The binder covers a patch of bacterial phosphoribosyl-AMP cyclohydrolase where a helix rich in charged side chains lies beside strands bearing aromatic ones, with loops along the edge. The binder is an antibody Fv. Nothing here has been assayed: the structures and all effects on binding are a model's predictions.

Target sequence: MSFIDQLKFNADGLIPAIVQEQATGRVLMMAWMNRASLEKTVETGKTWFWSRSRQKFWMKGESSGHVQVIKDLAFDCDGDTLLIQVEQTGAACHEGYQSCFFRSVGAGGDEPKVTEPRLEDPDAIYGKKS

Starting binder: VH: QVQLQESGPGLVKPSETLSLTCTVSGFPVGKYDNHWVRQAPGKGLEWLGVIASGAGTDYNTPFTSRLTISVDTSKNQFSLKLSSVTAADTAVYYCARSELLSFDHWGQGTLVTVSS VL: EIVLTQSPDFQSVTPKEKVTITCRASQSILQLLHWYQQKPDQSPKLLIKHASQLESGIPSRFSGSGSGTDFTLTINSLEAEDAATYYCQQSFEYPWTFGQGTKLEIK

This is the structural model for those sequences.
Amino acid sequence: MSFIDQLKFNADGLIPAIVQEQATGRVLMMAWMNRASLEKTVETGKTWFWSRSRQKFWMKGESSGHVQVIKDLAFDCDGDTLLIQVEQTGAACHEGYQSCFFRSVGAGGDEPKVTEPRLEDPDAIYGKKS
Amino acid sequence: QVQLQESGPGLVKPSETLSLTCTVSGFPVGKYDNHWVRQAPGKGLEWLGVIASGAGTDYNTPFTSRLTISVDTSKNQFSLKLSSVTAADTAVYYCARSELLSFDHWGQGTLVTVSS
Amino acid sequence: EIVLTQSPDFQSVTPKEKVTITCRASQSILQLLHWYQQKPDQSPKLLIKHASQLESGIPSRFSGSGSGTDFTLTINSLEAEDAATYYCQQSFEYPWTFGQGTKLEIK
């Protein structure tokens, strides 16, 4: 009945979710969802993921306050990948960058380079914030 | 139309394994999260566990050593096995589907009595 | 695990009265709380999902409110057919849990 019925979760019951900042088009991160975390995302209007290692739900920004408010939710032609456009509060990356994809190796696989400024000190992010 | 129906023996001897099957129609069993919930006579509802799409499971803490939930997508069924039963496991057993995190459809329930 | 505590456990009520049932969670569960009605010898029936969203086919005399830890189910003009046991249930984390139930009887 819902769009979720059209999705193809992998053998572990997971689907990758690409998170993009709606205003800039910047890809911020990728993480995994199971059906229930996607349902939580839809219901709460914030990104919820499934942690394979902890076997638990987690809401992005739960600790830091750097939440991701859903602006659009789309899926690819095969139904096996989600694209989620968000309004991001603060840095999406725990390292303090806007995006988790802050390192680049170029088309030739060169030495990694940091390609954007650090927006926030990670120590400030993971200290107490409201 | 979405339907769930429990089936299995209504009487189980102590120390044996309680085995139930839920046959579903109107939706593919492997695409939804499906749950077992029980209710002892005169008591409240108790969530036992879930089998998620992709066949991952999660069980209520007291049952982690005795409970197995499995799915058979070719038969559109999911099943419960509860080992080492006692009189305390006498209950009506419901299968249920969740959609958007609530139980939108339930089976009619089946009473399982563990004889003393 | 998240404990849901309903109040009252039991209430004898007069038709046409307003009835309020509460559910309190041991930690915040956002709005991920749902209400079910169960009549004797029947399966539970979903009434309210996500704290306040009335399920299709449920009479408008039923309503829900709350978020965080404190939730309320209201029946705004009780009818005889509403005599039943009511359960709240959270879906914030596994294990999913139910409240102990509130039994309503007609005076």

Binder residues are marked HC for the heavy chain or LC for the light chain, and unmarked residues belong to the target. Numbering is sequential along each chain and follows no antibody scheme. Each mutant is made from, and compared with, the incumbent, meaning the best design so far.

Would HC L100S + LC F92W be a gain or a loss for binding to the target? A predicted gain, and this mutant becomes the incumbent. In CDR-L3, LC W92 keeps the phenylalanine's backbone hydrogen bond to K40 and its packing against W48, while the larger ring also reaches E62. In CDR-H3, HC L100 rests against E39 and bonds to it through the backbone, whereas serine only grazes it. Elsewhere, LC Y94 picks up W50, LC H50 loses its hydrogen bond to E43, and HC E99 comes near the like charge of E39. With such mixed changes, neither mutation can take the credit alone.

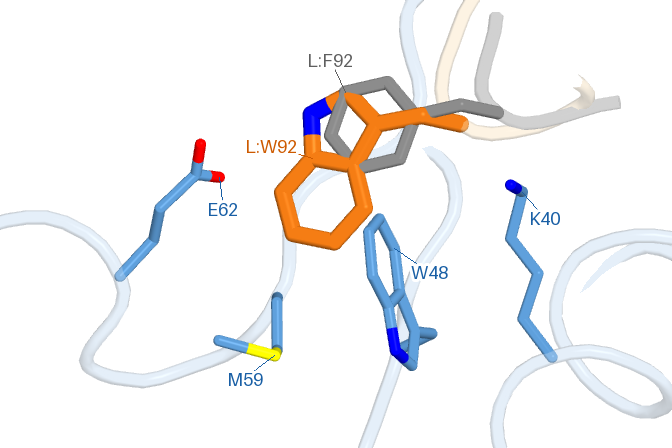
LC F92W is shown with target K40, W48 and E62, the old side chain in gray, the new one in orange and the target's residues in blue. Only one of the repeated predictions is pictured each time, with dashes for its possible hydrogen bonds; the description keeps to bonds found in a majority of the models.

How does LC L32F + LC W92F alter the interaction with the target? The modelled interaction is enhanced, and both mutations carry forward. LC L32, in CDR-L1, packs only against T44, but phenylalanine spans K40, T44 and W48. LC position 92 returns to its original residue, giving up E62 while holding K40 and W48. Further off, HC K31 gains a hydrogen bond to the backbone of L7, HC Y32 settles against D5, and HC D33 against R35. A ring bridging helix and strand is a plausible source of the benefit, though it is not tested alone.

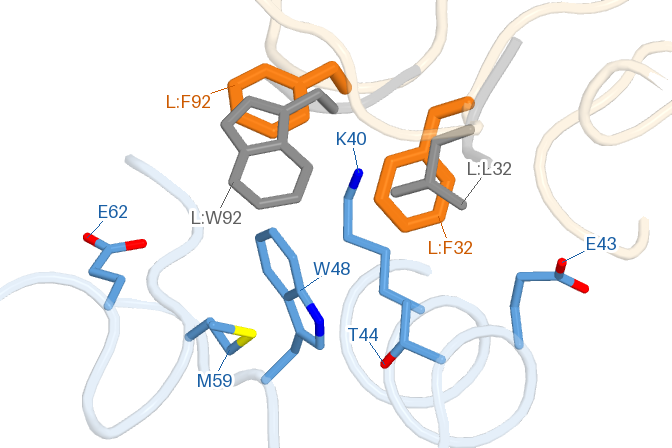
LC L32F + LC W92F is shown with target K40, T44, W48 and E62.

Does HC A55D + LC Y94D leave the binder binding better or worse than the incumbent? Far worse, by prediction, so the incumbent stays. Before the change, HC A55 in CDR-H2 only brushes A11, while LC Y94 in CDR-L3 lies against W50 and F57. The mutant cannot be placed reliably on the target, so its contacts are unknown. Trading an aromatic ring for a short carboxylate probably suits that aromatic surface poorly, but the heavy-chain aspartate may also contribute.

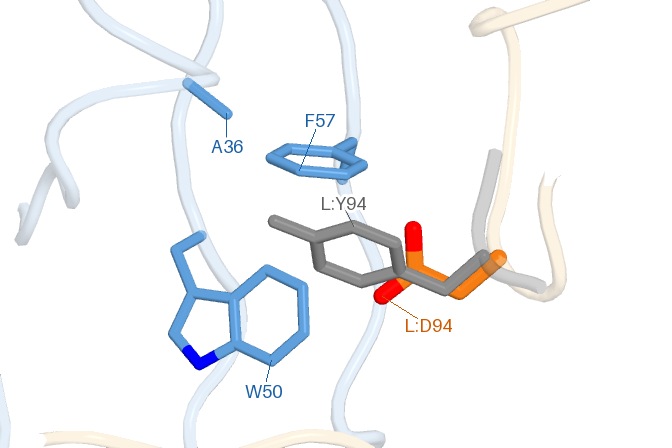
LC Y94D is shown with target A36, W50 and F57.

Would HC D58Q be a gain or a loss for binding? A computed gain, and it is kept. The aspartate in CDR-H2 scarcely reaches W50 and Q55, whereas glutamine packs against W50 and hydrogen-bonds to Q55. This mutation comes alone, so the credit is its own. The likely reason is that a neutral amide on a slightly longer chain closes the gap without setting a charge beside the tryptophan.

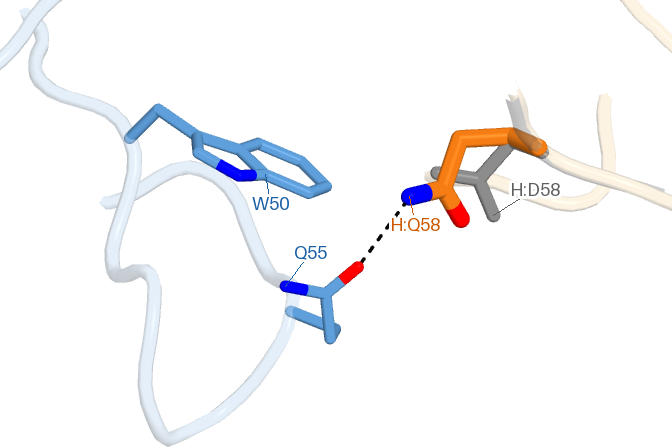
HC D58Q is shown with target W50 and Q55.

What does HC L101R do to the interaction? The predicted interaction is greatly diminished, and the leucine stays. HC L101, in CDR-H3, nestles against A36, E39 and K40 on the helix, and its backbone hydrogen-bonds to E39. The arginine mutant has no dependable binding geometry. Although E39 offers an opposite charge, the site seems to suit a compact nonpolar group, and a long cation may crowd the helix or be repelled by K40.

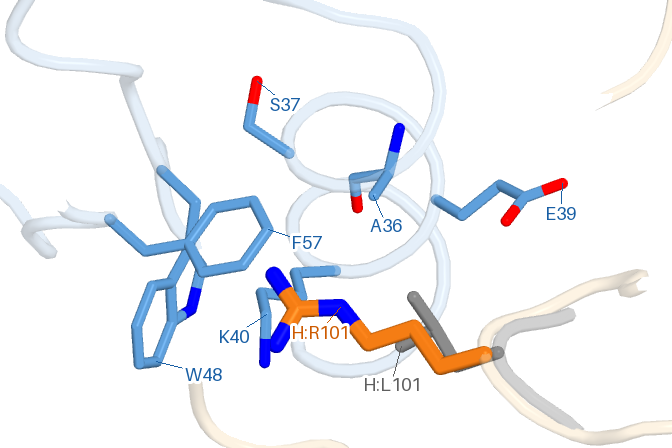
HC L101R is overlaid on the incumbent's pose beside target A36, E39 and K40.

Is binding better or worse with HC L101F? Much worse in the model, and the incumbent stands. Leucine's contacts with A36, E39 and K40 give way to an uncertain placement of the whole binder. Phenylalanine is also nonpolar, so hydrophobicity alone appears insufficient here. Its broad, rigid ring may not fit where the smaller, branched leucine does.

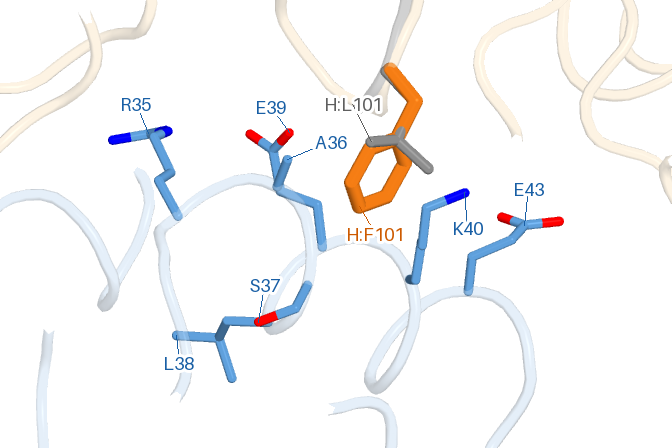
HC L101F is overlaid on the incumbent's pose beside target A36, E39, K40 and E43.

Would HC L101Y + LC L30I count as a gain or a loss? A large predicted loss, and neither mutation is kept. In the incumbent, HC L101 sits on the helix and LC L30, in CDR-L1, leans on W48. No trustworthy complex emerges for the mutant. The phenylalanine result makes tyrosine the likelier cause, although moving the branch point at LC position 30 could also disturb packing.

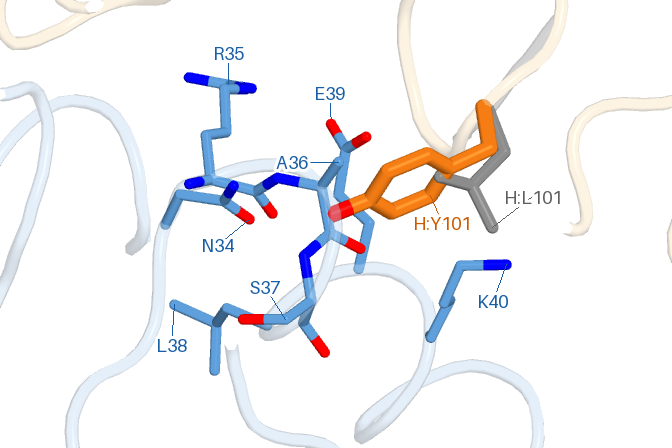
HC L101Y is overlaid on the incumbent's pose beside target R35, A36, E39 and K40.

How does LC F32D + LC Y94M change the interaction? It is expected to be sharply diminished, so the incumbent remains. The pair removes the ring that lies across K40, T44 and W48 and the ring that meets W50 and F57, and the model finds no convincing arrangement without them. Aspartate could in principle pair with K40, and methionine is hydrophobic, but neither offers a broad, flat face. Their shares of the loss cannot be separated.

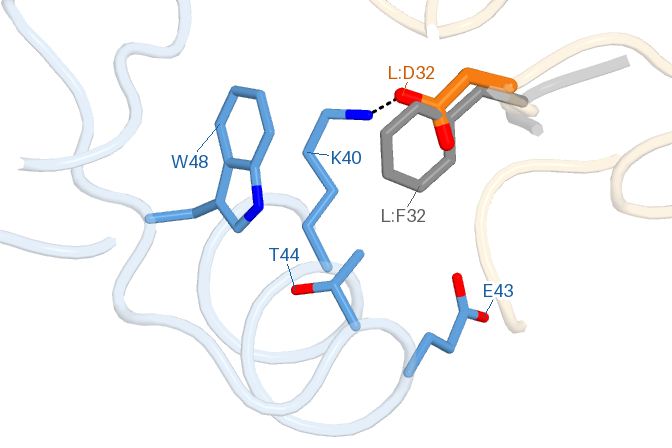
LC F32D is shown with target K40, E43, T44 and W48.

Does HC E99T + LC F92Q bind better or worse than the incumbent? Worse, as computed, and it is set aside. LC Q92 retains the backbone hydrogen bond to K40 but loses the ring's packing against W48. In CDR-H3, HC E99 lightly touches S2, R35 and E39, and threonine keeps only faint contact with R35 and E39. Lost aromatic packing is the more visible explanation, though removing a negative charge near R35 may matter too.

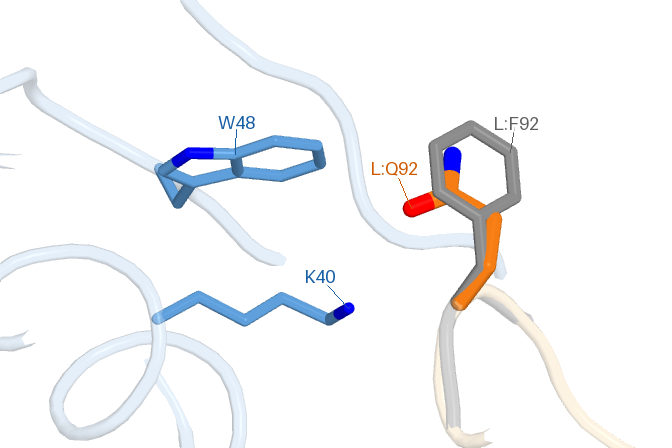
LC F92Q is shown with target K40 and W48.

Would HC G56T + LC Q53R be a gain or a loss? Neither one: predicted binding is about equal, and the incumbent is retained. HC G56, in CDR-H2, skims A11, D12 and G13, while threonine packs against D12. In CDR-L2, arginine turns the hydrogen bond between LC Q53 and E43 into a salt bridge. Meanwhile HC S53 loses its packing against R35. These changes may offset one another, or each may simply be worth little.

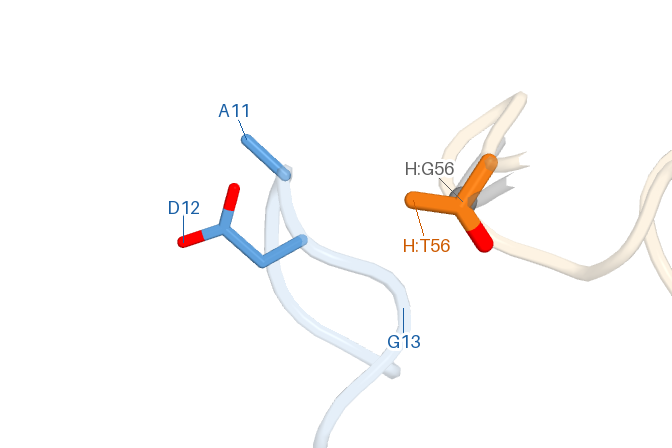
HC G56T is shown with target A11, D12 and G13.

How is the interaction altered by HC G54S + LC E93K? It is severely diminished in the prediction, and both mutations are dropped. HC G54, in CDR-H2, lies lightly along the stretch from F9 to G13, and LC E93, in CDR-L3, is at the fringe of K56 and F57. The mutant's position on the target is unresolved. Serine may lack room where glycine fits, and lysine may be repelled by K56, but the light original contacts do not settle the cause.

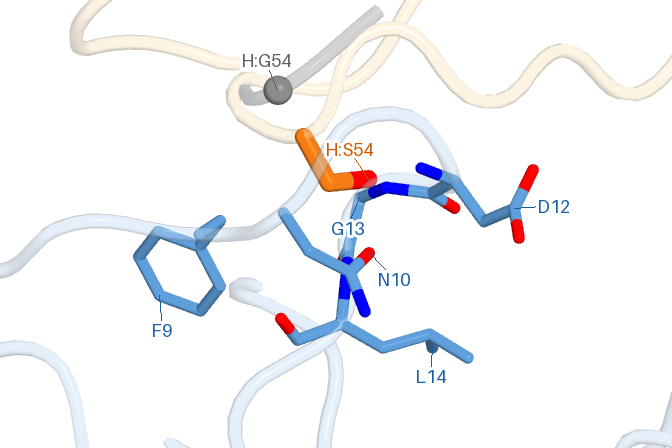
HC G54S is overlaid on the incumbent's pose beside target F9, N10, D12 and G13.

Does HC Q58Y leave binding better or worse? Neither; modelled binding looks about equal, so glutamine stays. Tyrosine preserves the packing against W50 and exchanges the hydrogen bond to Q55 for one to N34. Taken with the original aspartate, this suggests that the position suits a neutral side chain with enough reach and a polar tip, without demanding a particular shape.

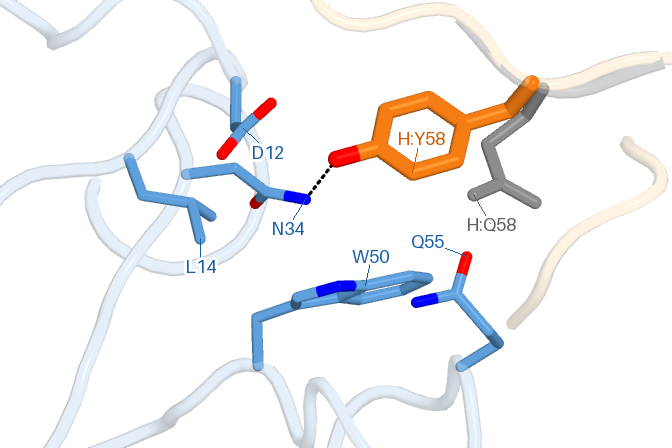
HC Q58Y is shown with target N34, W50 and Q55.

Would HC S53V + HC G56Q be a gain or a loss? A predicted gain, and this CDR-H2 pair enters the incumbent. Valine packs against F9 and R35, as serine does, and glutamine rests on D12, which glycine hardly meets. HC K31 loses its bond to the L7 backbone, and HC Q58 its packing against W50. Valine may offer a better nonpolar match to the ring of F9 and the stem of R35. Contact with D12 also appears in the HC G56T mutant without a net benefit, which hints at valine, but neither mutation is isolated.

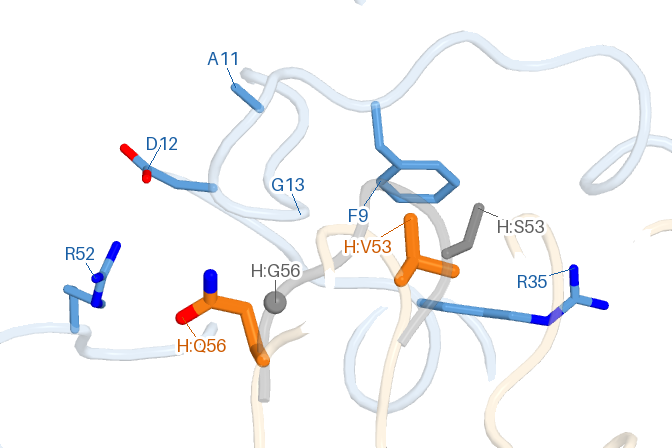
HC S53V + HC G56Q is shown with target F9, D12 and R35.

What does HC L101E + LC Y94V do to the interaction? The computed interaction is greatly diminished, and the incumbent holds. Leucine's fit against A36, E39 and K40 and tyrosine's against W50 and F57 have no reliable counterpart in the mutant, whose placement is uncertain. Glutamate would bring a like charge toward E39, and valine is probably too short to cover the aromatic pair. Either could account for the result.

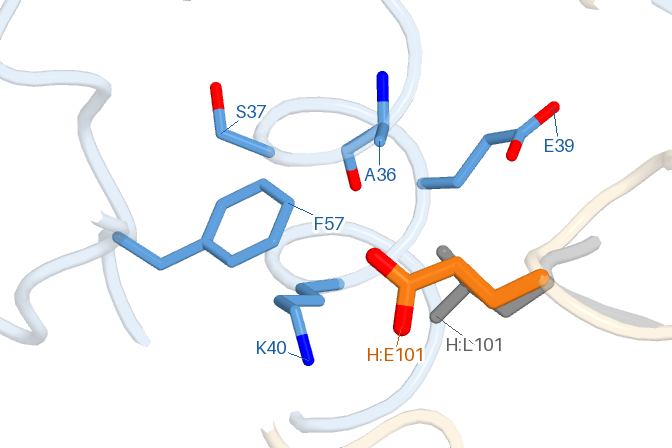
HC L101E is overlaid on the incumbent's pose beside target A36, E39 and K40.

The best design overall carries HC S53V + HC G56Q + HC D58Q + HC L100S + LC L32F. It is predicted to bind far better than the start, with a confidently modelled interface.

Final binder: VH: QVQLQESGPGLVKPSETLSLTCTVSGFPVGKYDNHWVRQAPGKGLEWLGVIAVGAQTQYNTPFTSRLTISVDTSKNQFSLKLSSVTAADTAVYYCARSESLSFDHWGQGTLVTVSS VL: EIVLTQSPDFQSVTPKEKVTITCRASQSILQFLHWYQQKPDQSPKLLIKHASQLESGIPSRFSGSGSGTDFTLTINSLEAEDAATYYCQQSFEYPWTFGQGTKLEIK

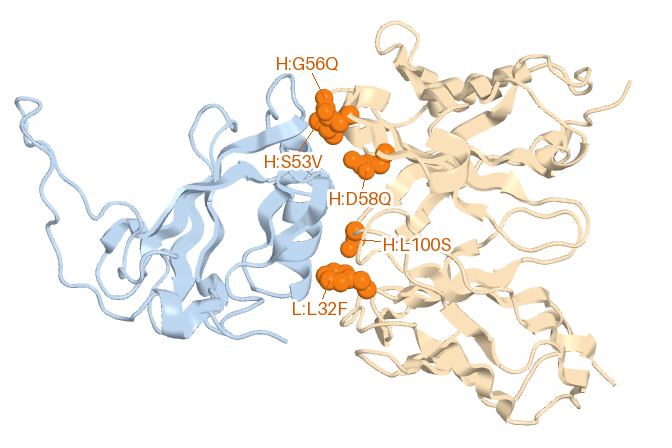
The final complex is shown with the target in pale blue, the binder in pale orange and the side chains that differ from the start as orange spheres.

Against this target, the predictions favor leucine at HC position 101, seated on A36, E39 and K40, together with light-chain aromatic rings: LC F32 across K40, T44 and W48, LC F92 on W48, and LC Y94 on W50 and F57. The evidence for those rings comes from paired mutations. Hydrogen bonds surround this core, from HC K31 and HC Y32 to D5, from the CDR-H3 backbone to E39, from the CDR-L3 backbone to K40, and from LC Q31 and LC Q53 to E43. In CDR-H2, the predictions favor glutamine or tyrosine over aspartate at HC position 58, and the combination of HC V53 against F9 and R35 with HC Q56 against D12.

They disfavor arginine or phenylalanine at HC position 101, and probably tyrosine or glutamate there as well. They also argue against giving up the light-chain rings for smaller or charged side chains, and against the pair HC G54S + LC E93K. Although the target's surface is rich in charges, no mutant that introduces a charged residue improves predicted binding, and the favored changes use neutral side chains that fit the surface.